# Reading a nanobody interface with a WYL domain-containing protein

The target is a WYL domain-containing protein from Bacteroidota, possibly a single domain of it: MDEIVKTLYQASQKRRVCRITMKGEPLSRVVHPYGICRTAKKQIVLVCWQTLGFTKAGGKEGYRNLLLENIEEVEVLEKRFSVQQDFNPGDPLYKEWVYHV

The starting binder is a nanobody of 123 residues: QVQLQESGGGLVQPGGSLRLSCAASGFTIRDNTMYWVRQAPEKGLEWVSTIRPHGGTTYYKDSVKGRFTVSRDNAKNTLYLQMNSLKPEDAAQYYCAKLPKGSEDTVYDPNSRGQGTQVTVSS

The two are predicted to dock like this:
């Protein structure tokens, strides 16, 4: 867990795209990692923008809150990202940030 | 160079069985997440099954769960898909693929696919 958090932190700081493997999901996700926070629902999540890969509902790209405890593997990719202009770290859903972009 | 070669397709009647094979070179199947995908008319490329490295946890598309089994033979560096109770909806060109390394442009590694193997279910 500490290695995953360290990897995500460094990827966020350098604006590196990540491939993330989640427990119980058949396909990986490609995301822009924004930060780790505790939500209003008391979950510890990676907040990110997903561009490709597994979706539970066949959804489009967009914001995701991925349970940190369910992240099995993180691959940091060479490609960099820009933070979405509408990203709002002040949203009341985000109760306590460990860090964010 | 990473290469995959699919085989074992053919024509079967509804309810029949086939075993597909995927011979790999240039990497070790044991150490990689591997996929079976298929391309059917009017659906495009569709995920079918996943096998994870190490412990070999398997996942299946809901419509094939209980009928298809993915497995591997690490000594032969070969991936298999056992397909039972085949239905007309399963007819497709089947490919194996591995999880891409270092690319964000795809979920399946397009450079590892072979030409595929055709599964046809008589109607």
């Amino acid at each position: 867990m500490d290695e995953i958090v360290k990897t995500l932190y460094q990827a966020s700081q350098k604006r590196r795209v990540c491939r993330i493997t989640m427990k119980g999901e058949p396909l990986s996700r490609v995301v822009h990692p924004y930060g780790i926070c505790r939500t209003a629902k008391k979950q510890i999540v990676l907040v990110c923008w997903q561009t490709l890969g597994f979706t539970k509902a066949g959804g489009k790209e967009g914001y995701r809150n991925l349970l940190l405890e369910n992240i099995e593997e993180v691959e940091v990719l060479e490609k960099r990202f820009s933070v979405q202009q509408d990203f709002n770290p002040g949203d009341p859903l985000y109760k306590e940030w460990v860090y964010h972009v | 160079q990473v290469q995959l070669q699919e085989s074992g397709g053919g024509l079967v009647q509804p309810g029949g069985s086939l075993r597909l094979s995927c011979a790999a070179s240039g990497f070790t199947i044991r150490d990689n997440t591997m996929y079976w995908v298929r391309q059917a008319p009017e659906k495009g490329l569709e995920w079918v099954s996943t096998i994870r490295p190490h412990g070999g946890t398997t996942y299946y598309k809901d419509s094939v769960k209980g009928r298809f089994t993915v497995s591997r033979d690490n000594a032969k560096n070969t991936l298999y898909l056992q397909m039972n109770s085949l239905k007309p909806e399963d007819a497709a060109q089947y490919y194996c693929a591995k999880l891409p390394k270092g690319s964000e442009d795809t979920v399946y590694d397009p450079n590892s696919r072979g030409q595929g193997t055709q599964v046809t279910v008589s109607s």

The site combines strands and loops of the target. One loop, running through G24, E25, P26 and L27, offers mostly nonpolar surface at its proline and leucine. The target also presents charged side chains, including R19, E72 and E75 on strands and K79 in another loop. Numbering is sequential along each chain and follows no antibody scheme.

Nothing here is measured in a lab: every structure is computed, and every outcome is a model's score for the predicted complex. Each step alters the binder and is compared with the reference, the best design up to that point.

## Step 1: Y59->H and E104->I

Y59 in CDR2 rests against target G24 and P26, while E104 in CDR3 forms a salt bridge with target K79. What happens with histidine and isoleucine in their places?

Result: The variant ranks about the same, and the reference stays. H59 keeps both contacts, and I104 still lies against K79 without the charge pairing. That salt bridge seems dispensable, although the two substitutions could offset each other.

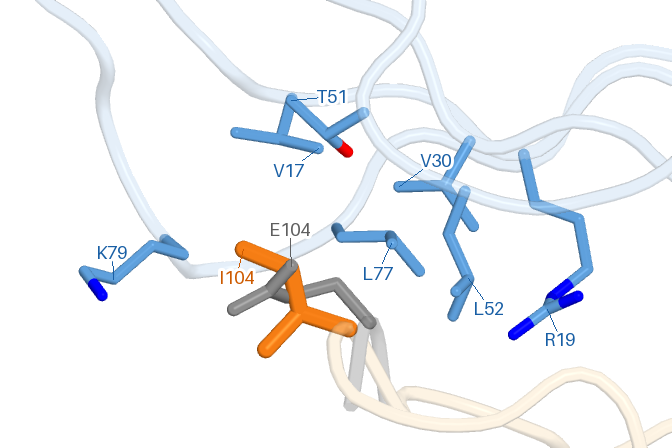
E104->I, with the old side chain in gray, the new one in orange, and target residues including R19, V30 and K79 in blue. Each close-up shows one of several predicted models, with close polar atoms joined by dashes; the text goes by what most predictions agree on, which may be fewer bonds.

## Step 2: S103->L

S103 in CDR3 hydrogen-bonds to target R19 through its backbone. Does it matter if the side chain becomes leucine?

Result: Predicted affinity falls steeply, and the model finds no reliable placement for the binder. Leucine may be too bulky for the loop shape that presents this backbone to R19.

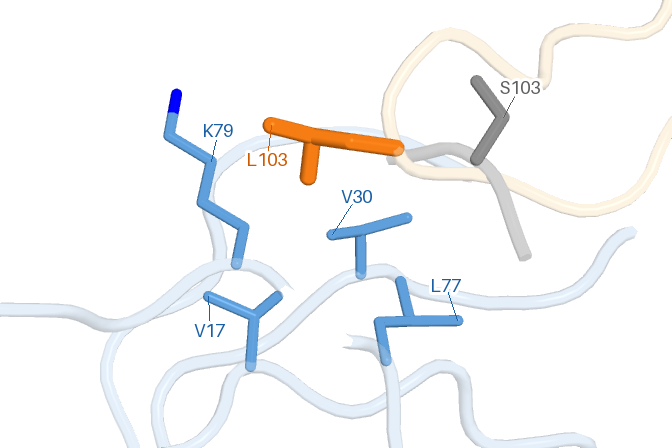
S103->L near target V17, V30, L77 and K79.

## Step 3: Y35->W

Y35 in CDR1 presses against target L27. How does the larger ring system of tryptophan fare?

Result: The design ranks far lower, with no dependable binding geometry. The space beside L27 may not accept a double ring.

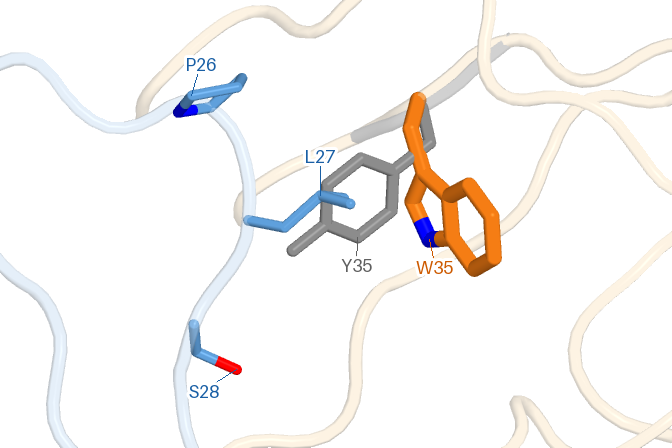
Y35->W laid onto the reference pose, beside target P26, L27 and S28.

## Step 4: R52->I and Y59->P

In CDR2, R52 pairs with the negative charge of target E72, and Y59 covers target G24 and P26. What do isoleucine and proline do here?

Result: By the model, the variant is far less likely to bind, and its position is uncertain. Isoleucine cannot form a salt bridge, while proline removes the aromatic ring and constrains the backbone. Either could be responsible.

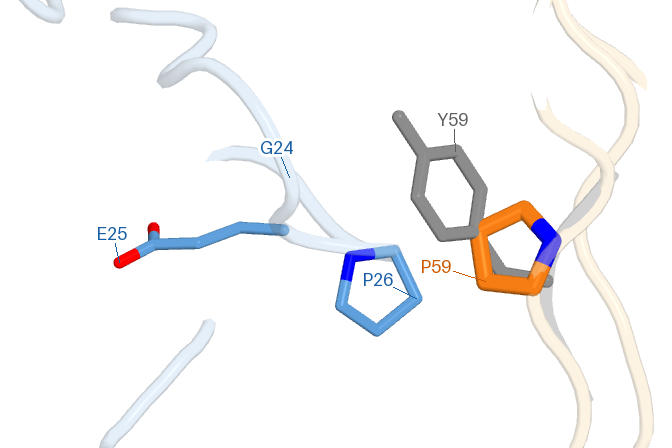
Y59->P laid onto the reference pose, with target G24, E25 and P26.

## Step 5: Y35->M and Y59->H

Both tyrosines meet the same target loop, Y35 at L27 and Y59 at G24 and P26. What if they become methionine and histidine?

Result: The pair is far inferior by the score and yields no trustworthy complex. Since H59 is tolerated in step 1, suspicion falls on M35.

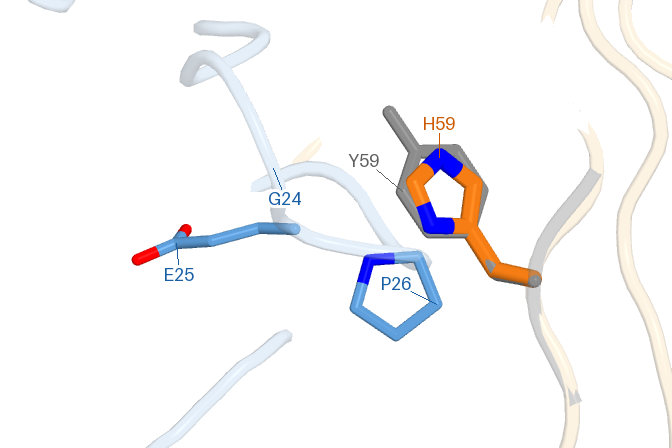
Y59->H overlaid on the reference pose, facing target G24, E25 and P26.

## Step 6: R52->H and P100->W

R52 bridges to target E72, and P100 in CDR3 sits against target R19. How do histidine and tryptophan compare?

Result: Predicted affinity falls sharply, leaving the contacts unresolved. Histidine, shorter and mostly neutral, probably cannot keep the salt bridge, and tryptophan may reshape CDR3. The two effects cannot be separated.

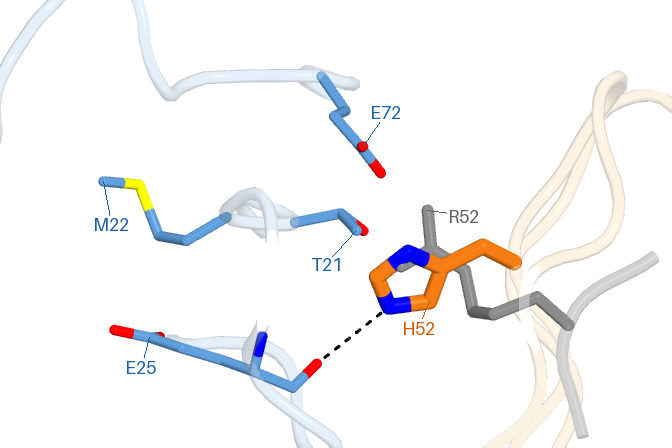
R52->H among target T21, M22, E25 and E72.

## Step 7: Y35->M

Y35 leans on target L27. What does methionine do there on its own?

Result: The variant ranks far lower, without a settled pose. This substitution alone is therefore enough to account for step 5. A flexible hydrophobic chain apparently cannot replace the flat ring and hydroxyl of tyrosine.

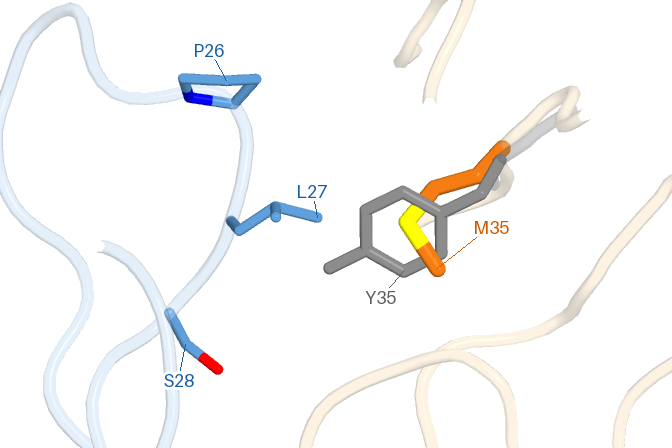
Y35->M beside target P26, L27 and S28.

## Step 8: S103->D

The backbone of S103 bonds to the positively charged target R19. What follows from placing a negative aspartate here?

Result: The model rates binding far less likely and cannot place the binder with confidence. A nearby opposite charge does not guarantee a salt bridge, and the carboxylate may lose water without finding a partner.

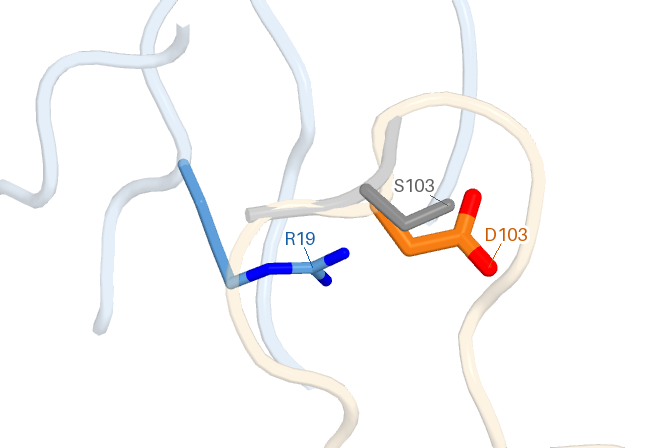
S103->D with target R19.

## Step 9: S103->T

Threonine keeps the hydroxyl of serine and adds a methyl group. How does it fare at S103, whose backbone meets target R19?

Result: Predicted affinity rises, and the T103 design becomes the reference. The backbone bond to R19 persists, while binder P100 loses its contact with that arginine. The contacts do not explain the gain. Perhaps the small, branched side chain steadies the loop without the bulk of leucine or the charge of aspartate.

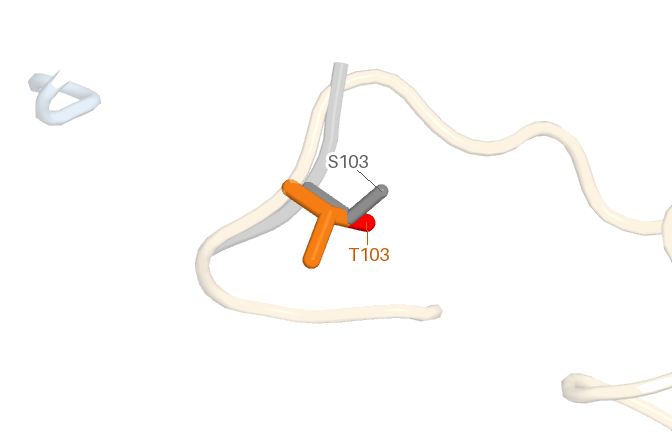
S103->T, with no target residue close enough to be drawn.

## Step 10: D105->Y and Y108->F

In the reference CDR3, D105 makes a backbone hydrogen bond to target R19, and Y108 only grazes target L27. What comes of tyrosine at 105 and phenylalanine at 108?

Result: The design ranks higher, and both substitutions join T103 in the reference. Y105 keeps the bond to R19, F108 has no consistent target contact, and binder G102 gains a backbone-to-backbone hydrogen bond with target E78. CDR3 may be seated better, but neither substitution can take the credit alone.

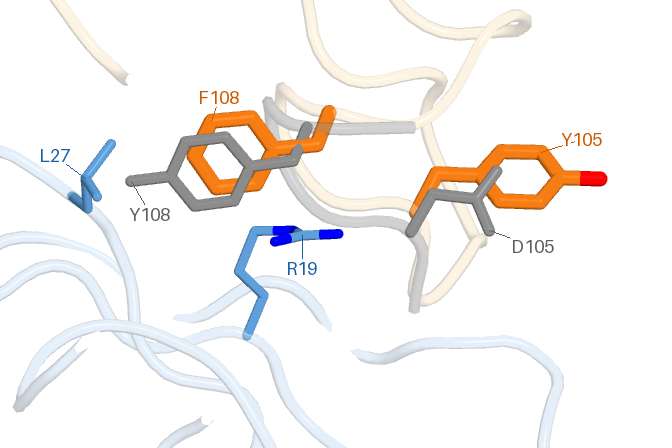
D105->Y and Y108->F with target R19 and L27.

## Step 11: Y35->W

Y35 still contacts target L27. How does tryptophan behave now that CDR3 has changed?

Result: It is again far inferior by the score, with no credible pose. The preference at position 35 appears to hold with either version of CDR3.

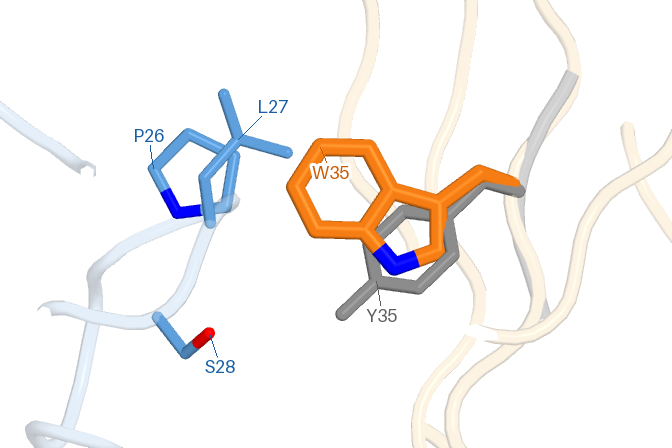
Y35->W overlaid on the reference pose, near target P26, L27 and S28.

## Step 12: Y35->A

What if Y35, the neighbor of target L27, shrinks to alanine?

Result: Predicted affinity falls a long way, and no clear arrangement emerges. Alanine probably leaves a gap against L27. With larger, more flexible and smaller replacements all disfavored, tyrosine seems to supply a specific fit.

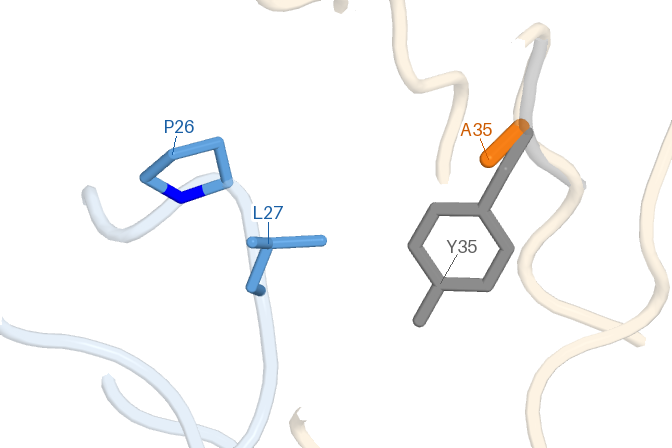
Y35->A laid onto the reference pose, with target P26 and L27.

## Step 13: Y59->R and T106->A

Y59 now spans target G24, E25 and P26, while T106 in CDR3 just brushes target L52. What is the effect of arginine and alanine?

Result: The variant ranks far below the reference, and its contacts cannot be read reliably. Arginine could in principle pair with E25, but may cover this loop less well than a ring. Alanine may also alter the shape of CDR3.

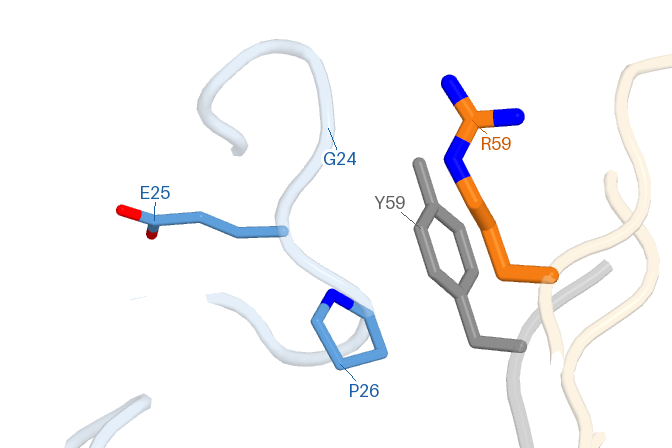
Y59->R facing target G24, E25 and P26.

## Step 14: L99->D and T106->D

L99 in CDR3 lies along target R19, and T106 has marginal contact with target L52. How do two aspartates compare?

Result: The design is much less likely to bind, by the model, though it still adopts a pose. D99 scarcely reaches R19, and D106 skims target L52 and G53. Binder P100 gains a backbone bond to R19, while binder E104 loses contact with target V30. Arginine has a hydrocarbon stem as well as a charge, so lost nonpolar packing at 99 is a plausible cause, though D106 may contribute.

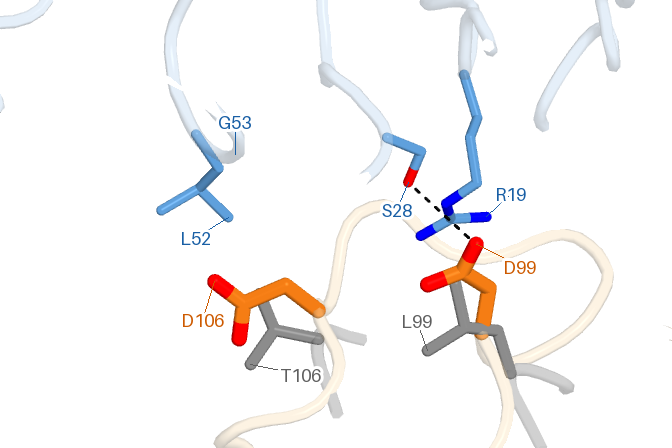
L99->D and T106->D with target R19, S28, L52 and G53.

## Step 15: R52->Y and Y59->R

R52 touches target T21 and pairs with target E72, while Y59 covers target G24 through P26. What happens when arginine and tyrosine trade places?

Result: There is a large fall in predicted affinity, and the binder's placement becomes doubtful. The composition is unchanged, which suggests that the charge, the ring or both must face particular partners.

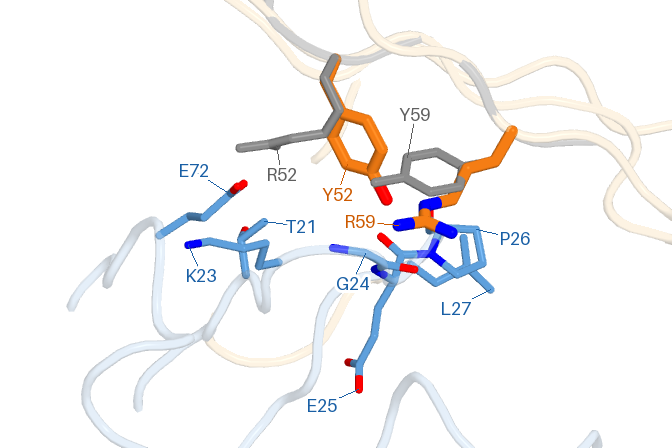
R52->Y and Y59->R laid onto the reference pose, with target residues including T21, E25, P26 and E72.

## Step 16: Y105->N and V107->Y

Y105 bonds through its backbone to target R19, and V107 in CDR3 nestles against target L27. What do asparagine and tyrosine bring?

Result: The pair ranks far lower. Both contacts survive, and binder E104 even adds one with target L52, so the contacts do not explain the drop. Tyrosine may fit beside L27 less well than compact valine, but its effect is not isolated.

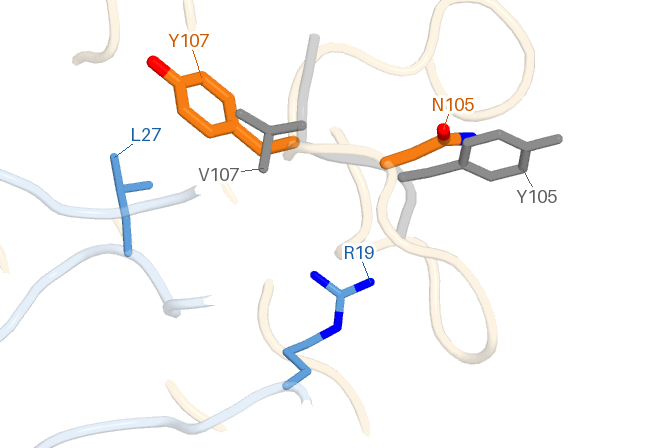
Y105->N and V107->Y beside target R19 and L27.

## Step 17: Y105->S

Y105 meets target R19 with its backbone. What changes if serine takes its place?

Result: Predicted affinity holds about level, and the reference keeps Y105. S105 makes the same bond, so the ring seems unnecessary. This hints that step 10 benefits from removing aspartate or from F108, and it points toward Y107 in step 16 without clearing N105.

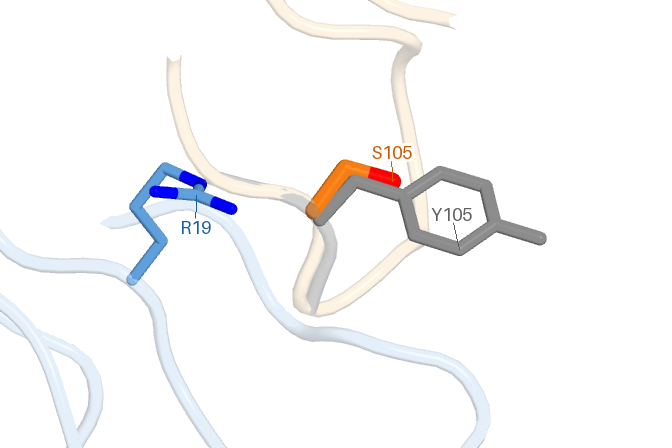
Y105->S with target R19.

## Step 18: Y59->V and G102->N

Y59 lies over target G24 through P26, and the backbone of G102 in CDR3 bonds to target E75 and E78. How do valine and asparagine fare?

Result: By the score the variant is far inferior, and it has no convincing pose. Valine offers less surface than tyrosine, and replacing glycine may hinder the close backbone approach. Either or both could matter.

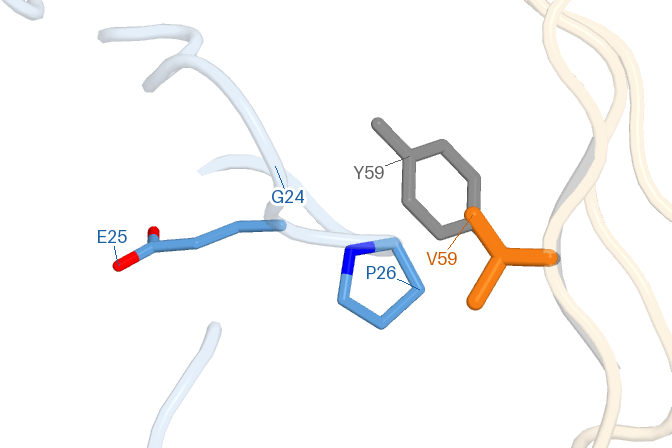
Y59->V overlaid on the reference pose, near target G24, E25 and P26.

## Step 19: T50->Y and Y59->K

T50 in CDR2 touches target P26 and hydrogen-bonds to its backbone, while Y59 covers target G24 through P26. What follows from tyrosine at 50 and lysine at 59?

Result: The model finds binding far less likely and settles on no firm complex, so the reference stands. Tyrosine is probably too long to reproduce the threonine's hydrogen bond, and lysine lacks a flat face for P26. Their separate contributions are unknown.

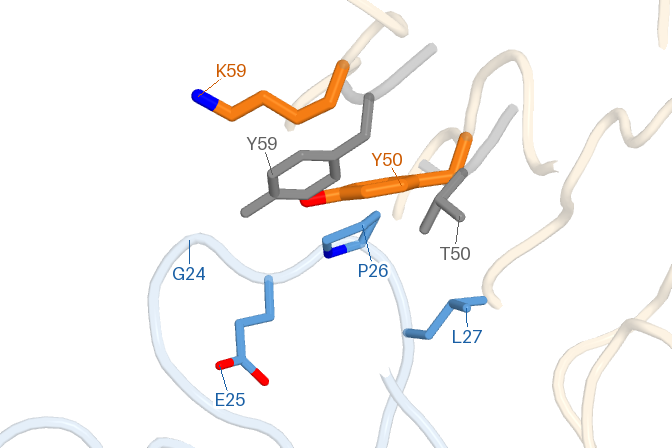
T50->Y and Y59->K with target G24, E25, P26 and L27.

## The design with S103->T, D105->Y and Y108->F

The best design overall comes from step 10. It ranks far higher than the start, and its predicted interface is moderately confident.

Its sequence is: QVQLQESGGGLVQPGGSLRLSCAASGFTIRDNTMYWVRQAPEKGLEWVSTIRPHGGTTYYKDSVKGRFTVSRDNAKNTLYLQMNSLKPEDAAQYYCAKLPKGTEYTVFDPNSRGQGTQVTVSS

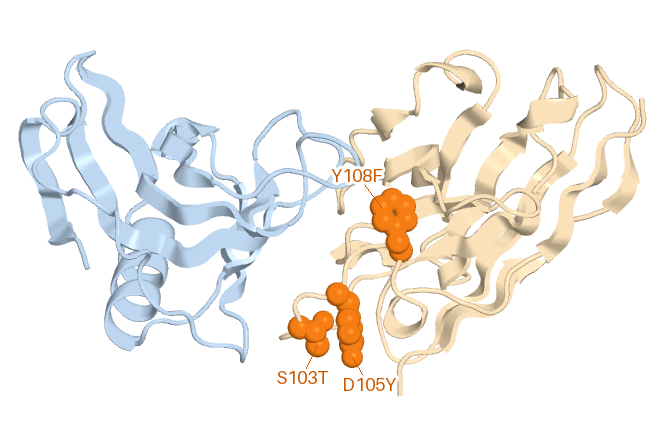
The whole complex, with the target in pale blue, the binder in pale orange, and T103, Y105 and F108 as orange spheres.

## What does this target want from a binder?

The predictions favor a close fit around target P26 and L27, supplied by binder Y35, framework W47, T50, Y59 and V107. The evidence is firmest for tyrosine at 35, where tryptophan, methionine and alanine each rank far lower. A ring at 59, compact side chains at 50 and 107, and arginine at 52 facing target E72 also appear favored, though these readings rest on paired substitutions. W47 is untested.

In CDR3, the predictions favor a loop that offers its backbone to target R19, E75 and E78. Threonine at 103 outranks serine, while leucine and aspartate are best avoided there. Glycine at 102 and nonpolar leucine at 99 seem worth keeping, again on paired evidence, and Y105 with F108 is favored as a pair. Positions 104 and 105 allow some variety. No variant that introduces a charged side chain ranks higher, even near an opposite charge on the target, so the predictions favor preserving shape and backbone hydrogen bonds over adding charges.